# An antibody Fv against an Aeromonas caviae tetratricopeptide repeat protein

The binder covers a mostly helical surface on a tetratricopeptide repeat protein from Aeromonas caviae. This surface includes an acidic patch, a hydrophobic stretch with neighbouring tryptophans, and a lysine leading into a short loop. Nothing here has been assayed: the structures and all effects on binding are computed predictions.

Target sequence, possibly one domain of the protein: GNMYAEGKGEAEDIQQAHAWWRKAAEQGNAEAQFNLGLMYAKGQGVPQDDKQAVIWLRKAAEQGNAEAQFNLGVMY

Starting Fv: VH: QVQLQQWGAGLLKPSETLSLTCAVYGGSFSSYAWSWIRQPPGKGLEWIGEITPGGSTNYNPSLKSRVTMSVDTSKNQFSLKVSSVTAADTAVYFCARTFPGTFQVYVWGKGTTVTVSS VL: QSVLTQPPSASGTPGQRVSISCSGSSSNIGGDIVWWYQQLPGTAPKLLIFFNFFRPSGVPDRFSGSKSGTSASLAISGLRSEDEADYYCAATGVFNRDGVFGTGTKVTVL

Structure prediction before any mutation:
């Protein structure tokens, strides 16, 4: 048998990516708000949290992000 | 630093059962779902299914009548069986760790070539 | 049923920029985060882009991802011979739990 693959750095990669998304979302970037909302809704890189998901998706939707508007409807 | 090691028979005759096993080292087995993905020669990637450490499965609808996955939590292993193989099942088979909340893969196994003779 | 469509091939000469599209719908890319995989000849796929545009450690910054609406794109700037590979996008549907890979793009360096 052959031993593969290496997951070295995965946790750091995920933590760095999440920090960048949060920073951009807090600065008002609608796409970042949308994607952070999806991460919370699905538990991707953070524990799933529907309340946080709705907060961020609503912020993106209020800025006219159509995908955020659609995804809020799916959650209701 | 998770590592995946996979093995199983590489040459089968039609109607036999394909059986592959993947062992997980260097990481948490119980915190993730585990997947099998295959790639026929010269073709794209096809998701076969996933299994949780508790034994819950989700299979590709086009394959589910012939697919069985299982886990052995005492050995940190998960397995794939595909019954009644034909030449269409010839492919490289990859085991993988699924990223939480999606079917997406951060860690791929090296792959096992399975050939079904004519 | 969800379909993620990619061009079957793309090519460029060394140093050029190559872009690969990934077309979906509001029920998949529009409601999910897009990942990209690189598969060098004879090897397992490896993660190239996660969370739409982030690079894992070790992936050069000449690879970039983007997503807008129901489409995603992978760009390779400063194309090199080692970039000759197959590239796959991936996403899951908003209403389904099963994932799909894109149809795949073979990049050729001329």
């Amino acid at each position: 048998g052959n031993m593969y693959a290496e997951g070295k750095g995965e946790a750091e990669d995920i933590q760095q990516a999440h920090a960048w998304w949060r920073k951009a979302a807090e600065q008002g970037n609608a796409e970042a708000q949308f994607n952070l909302g999806l991460m919370y809704a699905k538990g991707q890189g953070v524990p799933q949290d529907d309340k946080q998901a709705v907060i961020w998706l609503r912020k993106a939707a209020e800025q006219g992000n159509a995908e955020a508007q659609f995804n809020l409807g799916v959650m209701y | 630093q998770v590592q995946l090691q996979q093995w199983g028979a590489g040459l089968l005759k039609p109607s036999e059962t394909l059986s592959l096993t993947c062992a997980v080292y260097g990481g948490s087995f119980s915190s993730y779902a585990w997947s099998w993905i295959r790639q026929p020669p010269g073709k794209g990637l096809e998701w076969i299914g996933e299994i949780t450490p508790g034994g819950s499965t989700n299979y590709n609808p086009s394959l589910k009548s012939r697919v069985t996955m299982s886990v052995d939590t005492s050995k940190n292993q998960f397995s794939l069986k595909v019954s009644s193989v034909t030449a269409a099942d010839t492919a490289v088979y990859f085991c993988a760790r699924t990223f939480p909340g999606t079917f997406q893969v951060y860690v791929w196994g090296k792959g096992t070539t399975v050939t079904v003779s004519s | 049923q969800s379909v993620l469509t990619q061009p079957p091939s793309a090519s460029g000469t060394p140093g050029q920029r190559v872009s690969i599209s990934c077309s979906g719908s509001s029920s998949n890319i529009g409601g999910d985060i897009v990942w990209w995989y690189q598969q060098l000849p004879g090897t397992a796929p490896k993660l190239l882009i996660f969370f739409n545009f982030f690079r894992p450690s070790g992936v050069p910054d000449r690879f970039s991802g983007s997503k807008s609406g129901t489409s995603a794109s992978l760009a390779i700037s400063g194309l090199r011979s080692e970039d000759e590979a197959d590239y796959y996008c991936a996403a899951t549907g908003v209403f389904n739990r099963d994932g799909v890979f894109g149809t795949g793009t073979k990049v050729t360096v001329l």

Numbering is sequential along each chain and follows no antibody scheme. At the start, heavy CDR3 meets target E10, D13, I14 and Q44, while the phenylalanines of light CDR2 cover target A17, W20 and W21. Light CDR1 reaches target L38, K42 and N71, and light CDR3 rests on target F70 and V74. Each variant is made from the running best and compared with it.

## Heavy Y106R

Swapping heavy Y106 for arginine in CDR3 increases predicted affinity. The tyrosine lies against target E10 and D13 and hydrogen-bonds to D13, whereas the arginine forms salt bridges with both. Matching a positive charge to this acidic patch is the likely benefit. Nearby, heavy F99 gains target A11 and heavy Q104 gains target E10 and I14, although some light-chain contacts are lost. The swap is carried forward.

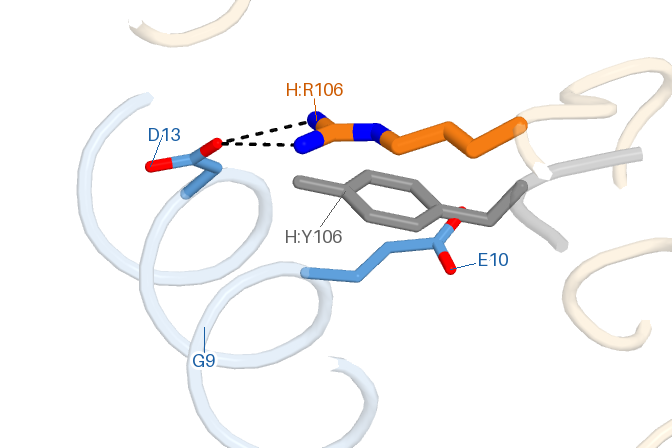
Heavy Y106R beside target G9, E10 and D13, with the old side chain gray, the new one orange and target residues blue. These views use one predicted model apiece and draw its polar contacts as dashes; the description keeps to bonds found in a majority of the models.

## Light G31S

With G31S in light CDR1, predicted affinity is about the same. The serine keeps the backbone hydrogen bond to target K42 and adds a hydrogen bond to target N71, but light D32 loses its packing against K42. Gain and loss may cancel, and the running best keeps glycine.

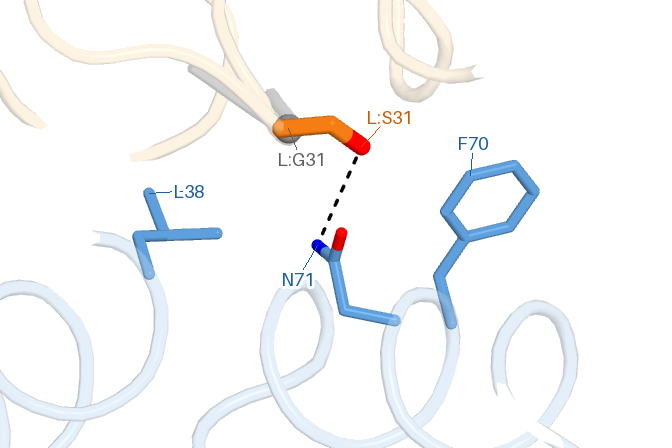
Light G31S with target L38, F70 and N71.

## Heavy R106V

The heavy CDR3 variant R106V is expected to be a weaker binder. Short and uncharged, valine only grazes target E10 and I14, and the salt bridges to target E10 and D13 disappear. Heavy F99 also loses target E10 and A11, and contacts regained by light F50 and S57 apparently do not compensate. This supports a role for charge, and arginine stays.

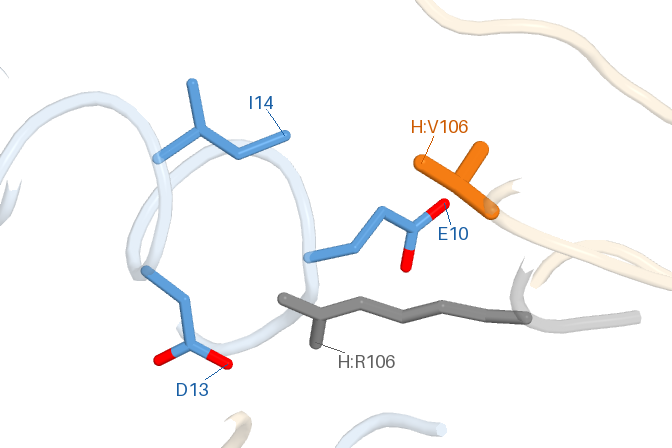
Heavy R106V with target E10, D13 and I14.

## Heavy T102H

Predicted affinity decreases sharply with T102H in heavy CDR3. The threonine sits against Q44 in the target's loop, but the histidine variant cannot be placed reliably, so its contacts are unknown. The ring may fit poorly where a compact, branched side chain sat. The swap is dropped.

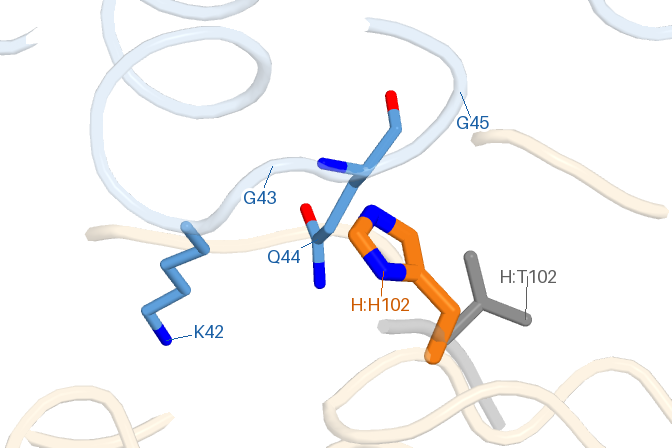
Heavy T102H laid onto the earlier design's pose, with target K42, G43, Q44 and G45.

## Heavy G26H

G26H in heavy CDR1 leaves predicted affinity essentially unchanged. Neither glycine nor histidine makes lasting contact with the target, so the added ring probably has nothing to engage. The running best stays as it is.

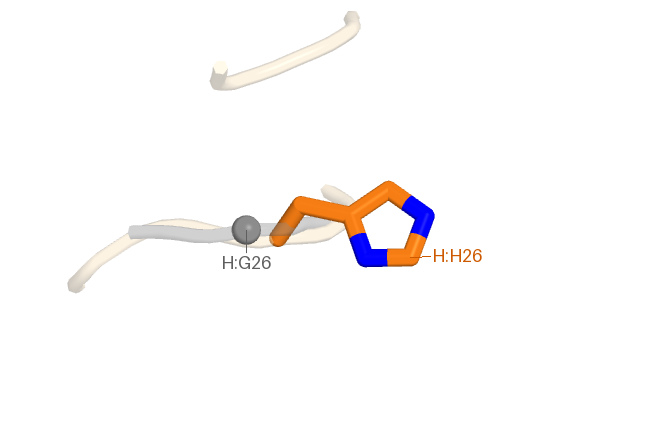
Heavy G26H, with no target residue near enough to draw.

## Heavy Y32W

The Y32W variant, also in heavy CDR1, is expected to bind about as well as the running best. Tyrosine only brushes target G7 and E10, while the larger tryptophan settles against both. A glycine and a charged residue offer little hydrophobic surface, which may be why closer contact brings no clear benefit. Tyrosine is retained.

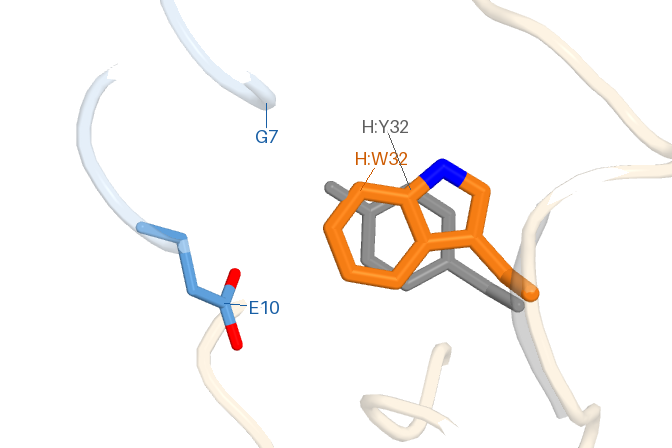
Heavy Y32W with target G7 and E10.

## Heavy Q104I/light N52Y

Combining Q104I in heavy CDR3 with N52Y in light CDR2 greatly decreases predicted affinity. Beforehand, heavy Q104 hydrogen-bonds to target E10 and touches target I14, and light N52 hydrogen-bonds to target N35. Afterwards, no dependable bound arrangement emerges. Replacing both amides with more hydrophobic groups may disrupt these polar sites, but neither swap can be blamed individually. Both are discarded.

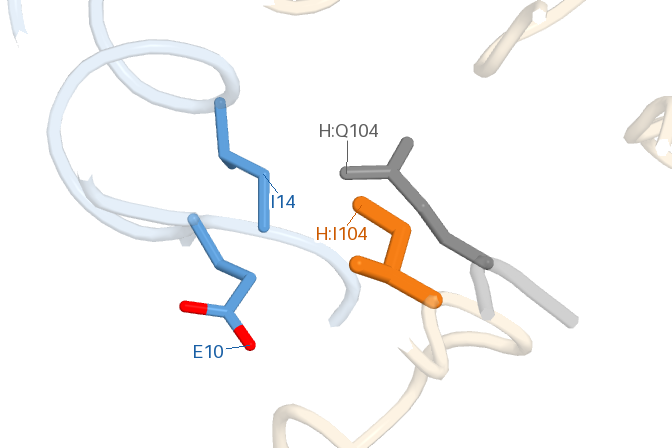
Heavy Q104I with target E10 and I14.

## Heavy Y32N

A weaker binder is expected from Y32N in heavy CDR1. The tyrosine's contact with target G7 and E10 is marginal, yet with asparagine the binder's placement becomes uncertain. The contacts do not explain this. Since tryptophan is tolerated, an aromatic ring may help support the loop, and tyrosine stays.

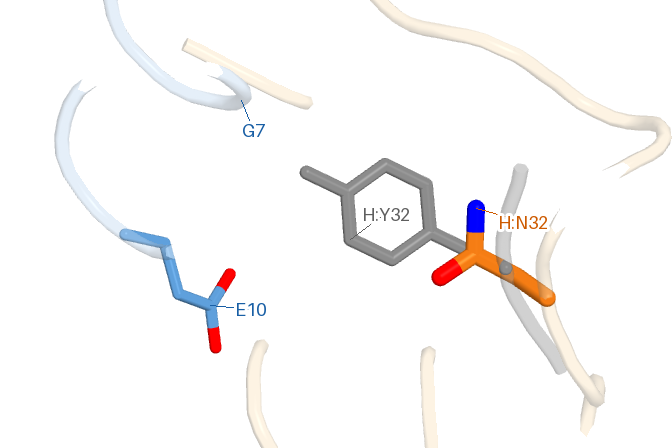
Heavy Y32N laid onto the earlier design's pose, with target G7 and E10.

## Light V94L

Predicted affinity increases with V94L in light CDR3. Valine touches target V74, whereas the longer leucine lies against target K42 and N71. Light I33 gains target L38 and light T92 gains a backbone hydrogen bond to target K42, while light CDR1 gives up contacts with target K42 and F70. The extra nonpolar reach may seat these loops better. This variant becomes the running best.

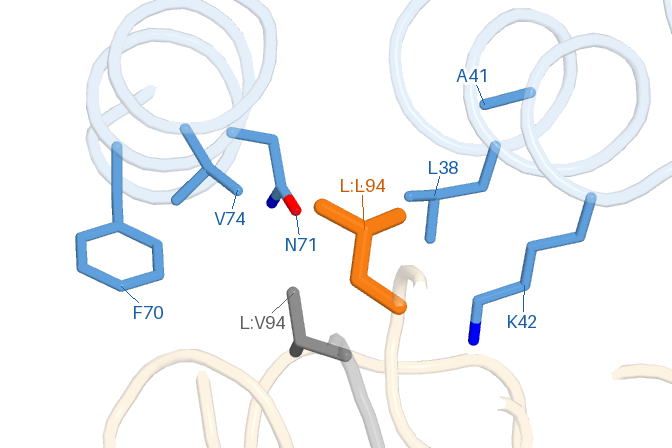
Light V94L with target L38, K42, F70, N71 and V74.

## Heavy V105F

V105F in heavy CDR3 makes no appreciable difference to predicted affinity. Neither side chain engages the target consistently. Elsewhere, light F50 replaces heavy Q104 against target I14, and light T92 and L94 lose contacts with target K42, with no evident net effect. Valine is kept.

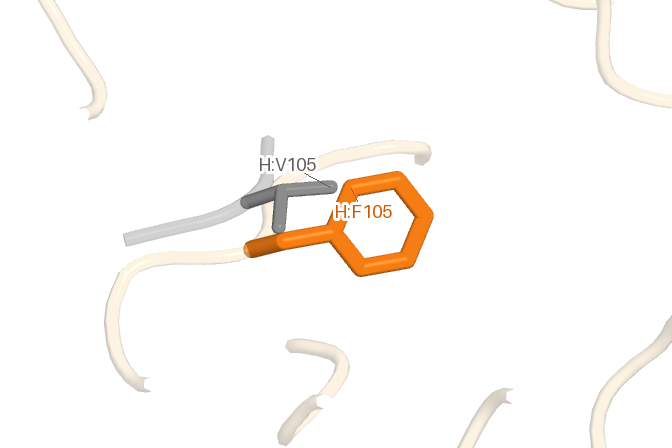
Heavy V105F, with no target residue close enough to show.

## Light F54V

The light CDR2 variant F54V is expected to be a much weaker binder. Phenylalanine spans target A17, W20 and W21, and with valine the complex can no longer be modelled with confidence. A broad ring suits a surface of alanine and tryptophans, and valine, though also hydrophobic, is probably too small to cover it. Phenylalanine remains.

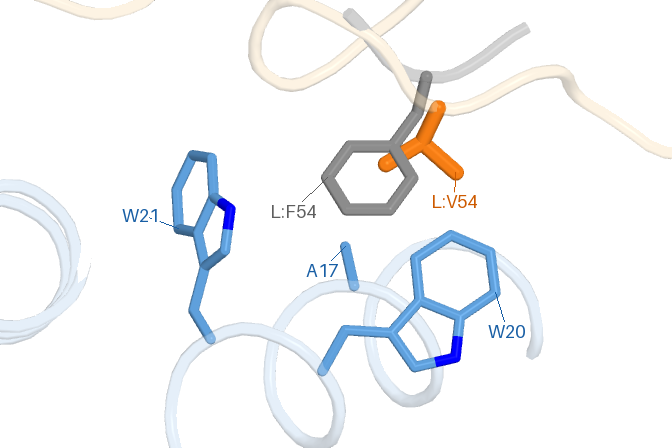
Light F54V with target A17, W20 and W21.

## Heavy T102N

Putting asparagine in place of heavy T102 in CDR3 decreases predicted affinity. Threonine's packing against target Q44 gives way to glancing contact with target I14, Q44 and G45. Target E10 also loses its hydrogen bond with heavy Q104 and its salt bridge with heavy R106. As with histidine, a different shape here may unsettle the loop, and the swap is not kept.

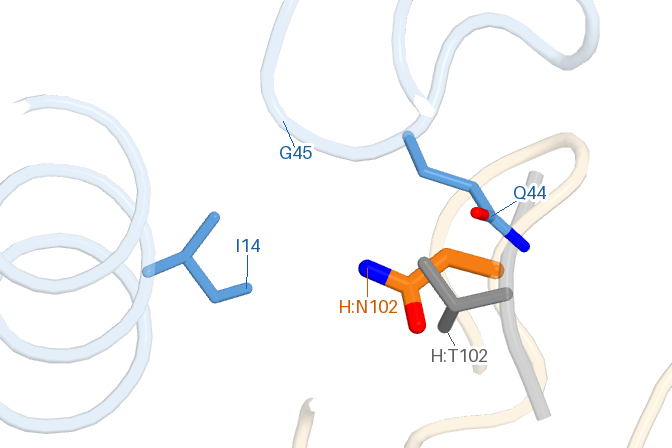
Heavy T102N with target I14, Q44 and G45.

## Light G31S/I33L

Together, G31S/I33L in light CDR1 are expected to give a stronger binder. Where glycine only skims target F34, L38 and E67, serine makes a backbone hydrogen bond to target K42 and a hydrogen bond to target N71. Leucine keeps isoleucine's contacts with target W21 and L38 and adds N35. Light S26 gains target F70, while light T92 and L94 lose contacts with target K42.

G31S alone was neutral, which hints at a role for the leucine, but that comparison predates light V94L and I33L is never tried alone. Both swaps enter the running best and share the credit.

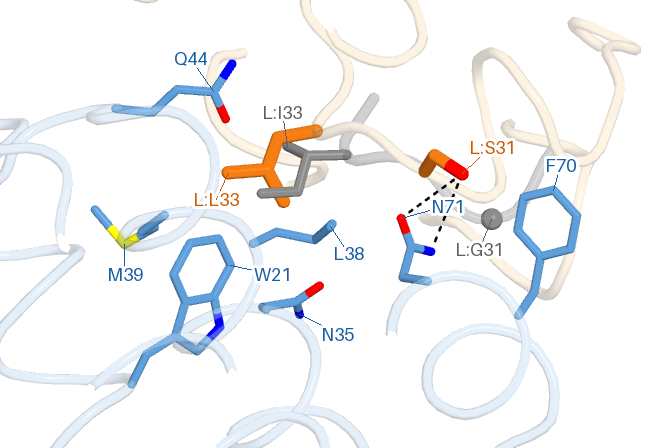
Light G31S/I33L with target W21, N35, L38, M39, Q44, F70 and N71.

## Light N52K

N52K in light CDR2 brings a large decrease in predicted affinity. Asparagine makes only faint contact with target W21 and N35, while lysine forms a salt bridge with target E31, and light T92 gains a hydrogen bond to target K42. These gains do not account for the outcome. One possibility is that a long, charged side chain is costly to fit beside the hydrophobic patch. Asparagine stays.

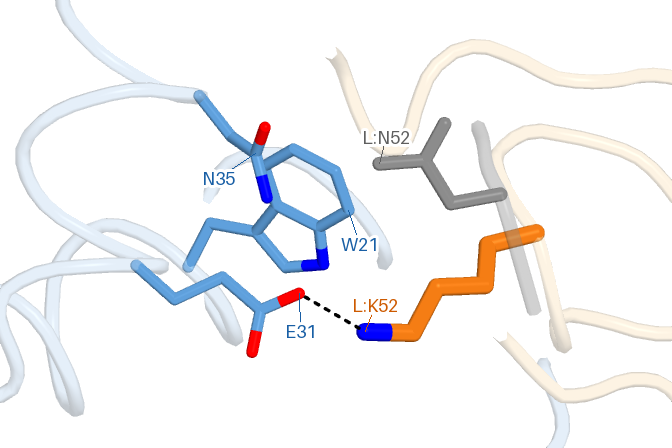
Light N52K with target W21, E31 and N35.

## Light S26G

Predicted affinity holds roughly steady with S26G in light CDR1. Serine rests on target F70, which glycine hardly reaches, and heavy Q104 loses its hydrogen bond to target E10. Neither interaction appears to contribute much. The running best is unchanged.

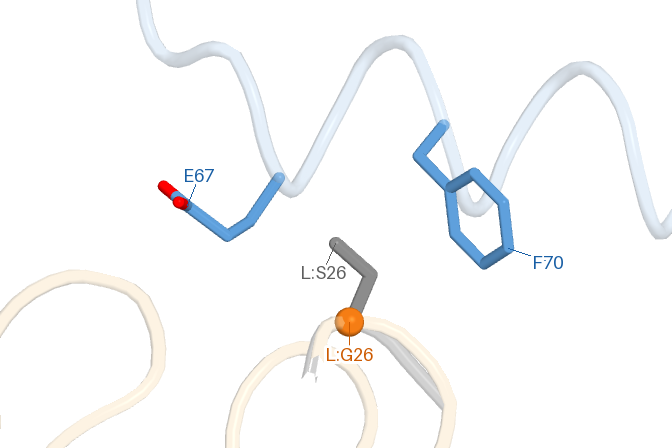
Light S26G with target E67 and F70.

## Heavy Q104D

With Q104D in heavy CDR3, predicted affinity increases. Glutamine hydrogen-bonds to target E10 and lies against target I14, whereas the shorter aspartate scarcely meets either. The contacts offer no explanation, particularly for an acid placed near an acidic patch. Aspartate might favor a useful loop conformation, but that is conjecture. The swap is carried forward.

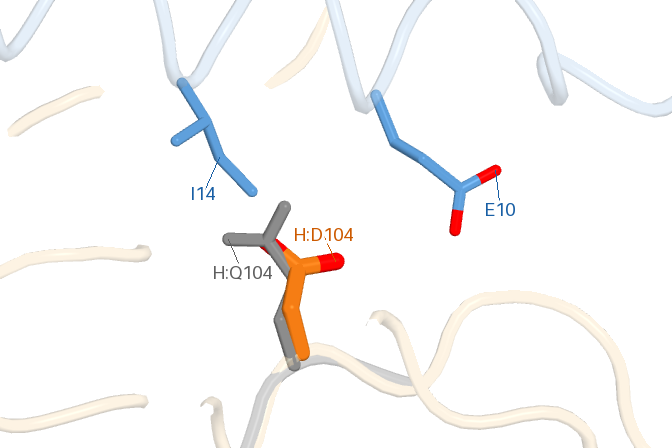
Heavy Q104D with target E10 and I14.

## Light S31H

The light CDR1 variant S31H is expected to be a weaker binder. Histidine still hydrogen-bonds to target N71, but it leans on target K42 instead of making serine's backbone hydrogen bond. Light D32 gains contacts with target K42 and Q44. Since glycine and serine performed alike earlier, a small residue may let this backbone sit more favorably. Serine is retained.

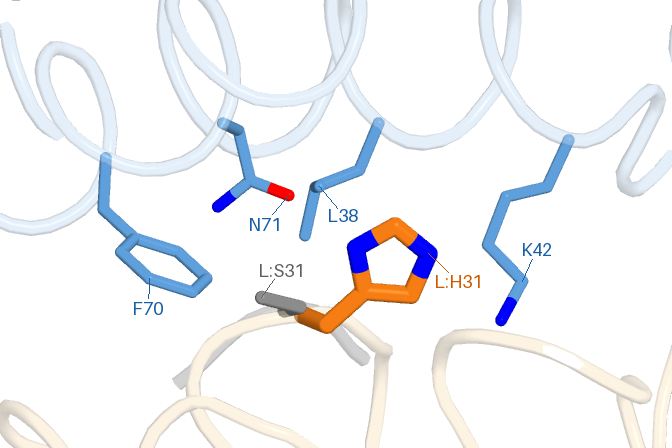
Light S31H with target L38, K42, F70 and N71.

## Heavy T102S/D104N

The paired heavy CDR3 swaps T102S/D104N decrease predicted affinity. Serine, lacking threonine's methyl group, loses target Q44 and only brushes target I14. Asparagine sits more closely against I14 than aspartate does, and light L33 loses target L38. The result fits a preference for threonine, but removal of the aspartate's charge could also matter. Neither swap is kept.

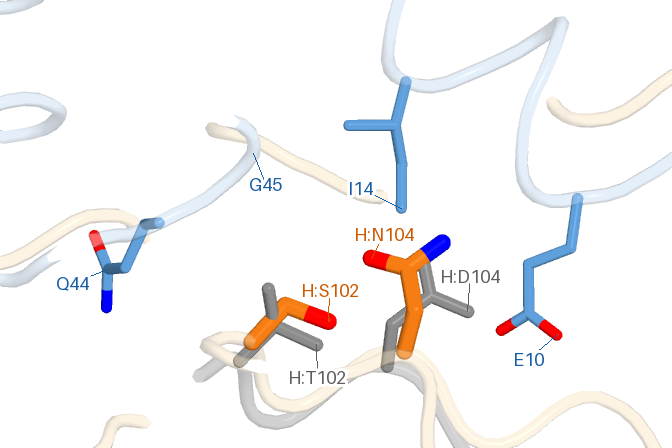
Heavy T102S/D104N with target E10, I14, Q44 and G45.

## Heavy Y106R/Q104D with light G31S/I33L/V94L

The best design overall carries heavy Y106R/Q104D and light G31S/I33L/V94L. It is expected to be a much stronger binder than the starting Fv, and its interface is modelled with confidence.

Final Fv: VH: QVQLQQWGAGLLKPSETLSLTCAVYGGSFSSYAWSWIRQPPGKGLEWIGEITPGGSTNYNPSLKSRVTMSVDTSKNQFSLKVSSVTAADTAVYFCARTFPGTFDVRVWGKGTTVTVSS VL: QSVLTQPPSASGTPGQRVSISCSGSSSNIGSDLVWWYQQLPGTAPKLLIFFNFFRPSGVPDRFSGSKSGTSASLAISGLRSEDEADYYCAATGLFNRDGVFGTGTKVTVL

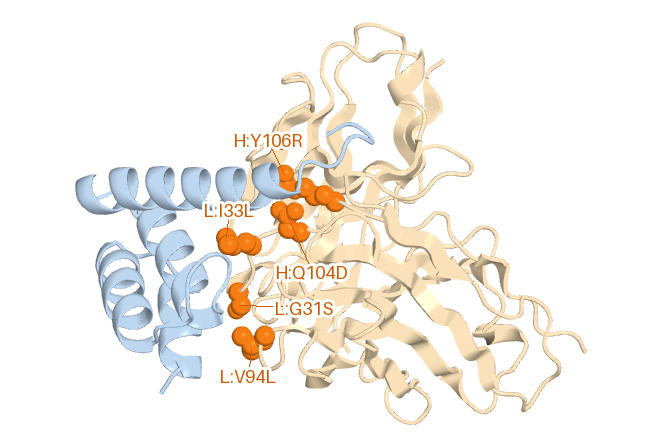
The whole final complex, with the target pale blue, the binder pale orange and side chains that differ from the start as orange spheres.

## What this target wants from a binder

At the acidic patch, the predictions favor arginine. In the final model, heavy R97 pairs with target E10, and heavy R106 pairs with target D13 while lying against E10. Beside them, heavy F99 covers target A11 and I14. Threonine is preferred at heavy 102, against target Q44, and aspartate at heavy 104, for reasons the contacts leave open. Heavy 32 appears to need an aromatic ring.

On the hydrophobic stretch, the predictions favor broad nonpolar side chains. Light F51, F53 and F54 together cover target A17, W20 and W21, though only F54 is probed by a swap. Toward target K42 and N71, the favored combination is a small, hydrogen-bonding serine at light 31 with leucine at light 33, on either side of light D32 and its salt bridge to K42. Leucine is also preferred at light 94, where it finally rests on target F70 and V74.

The predictions argue against shrinking light F54 or heavy R106 to valine, replacing heavy T102, or putting histidine at light 31. They also disfavor lysine at light 52, despite its new salt bridge. Added bulk at heavy 26 or 105, which lack steady contact with the target, brings no predicted gain.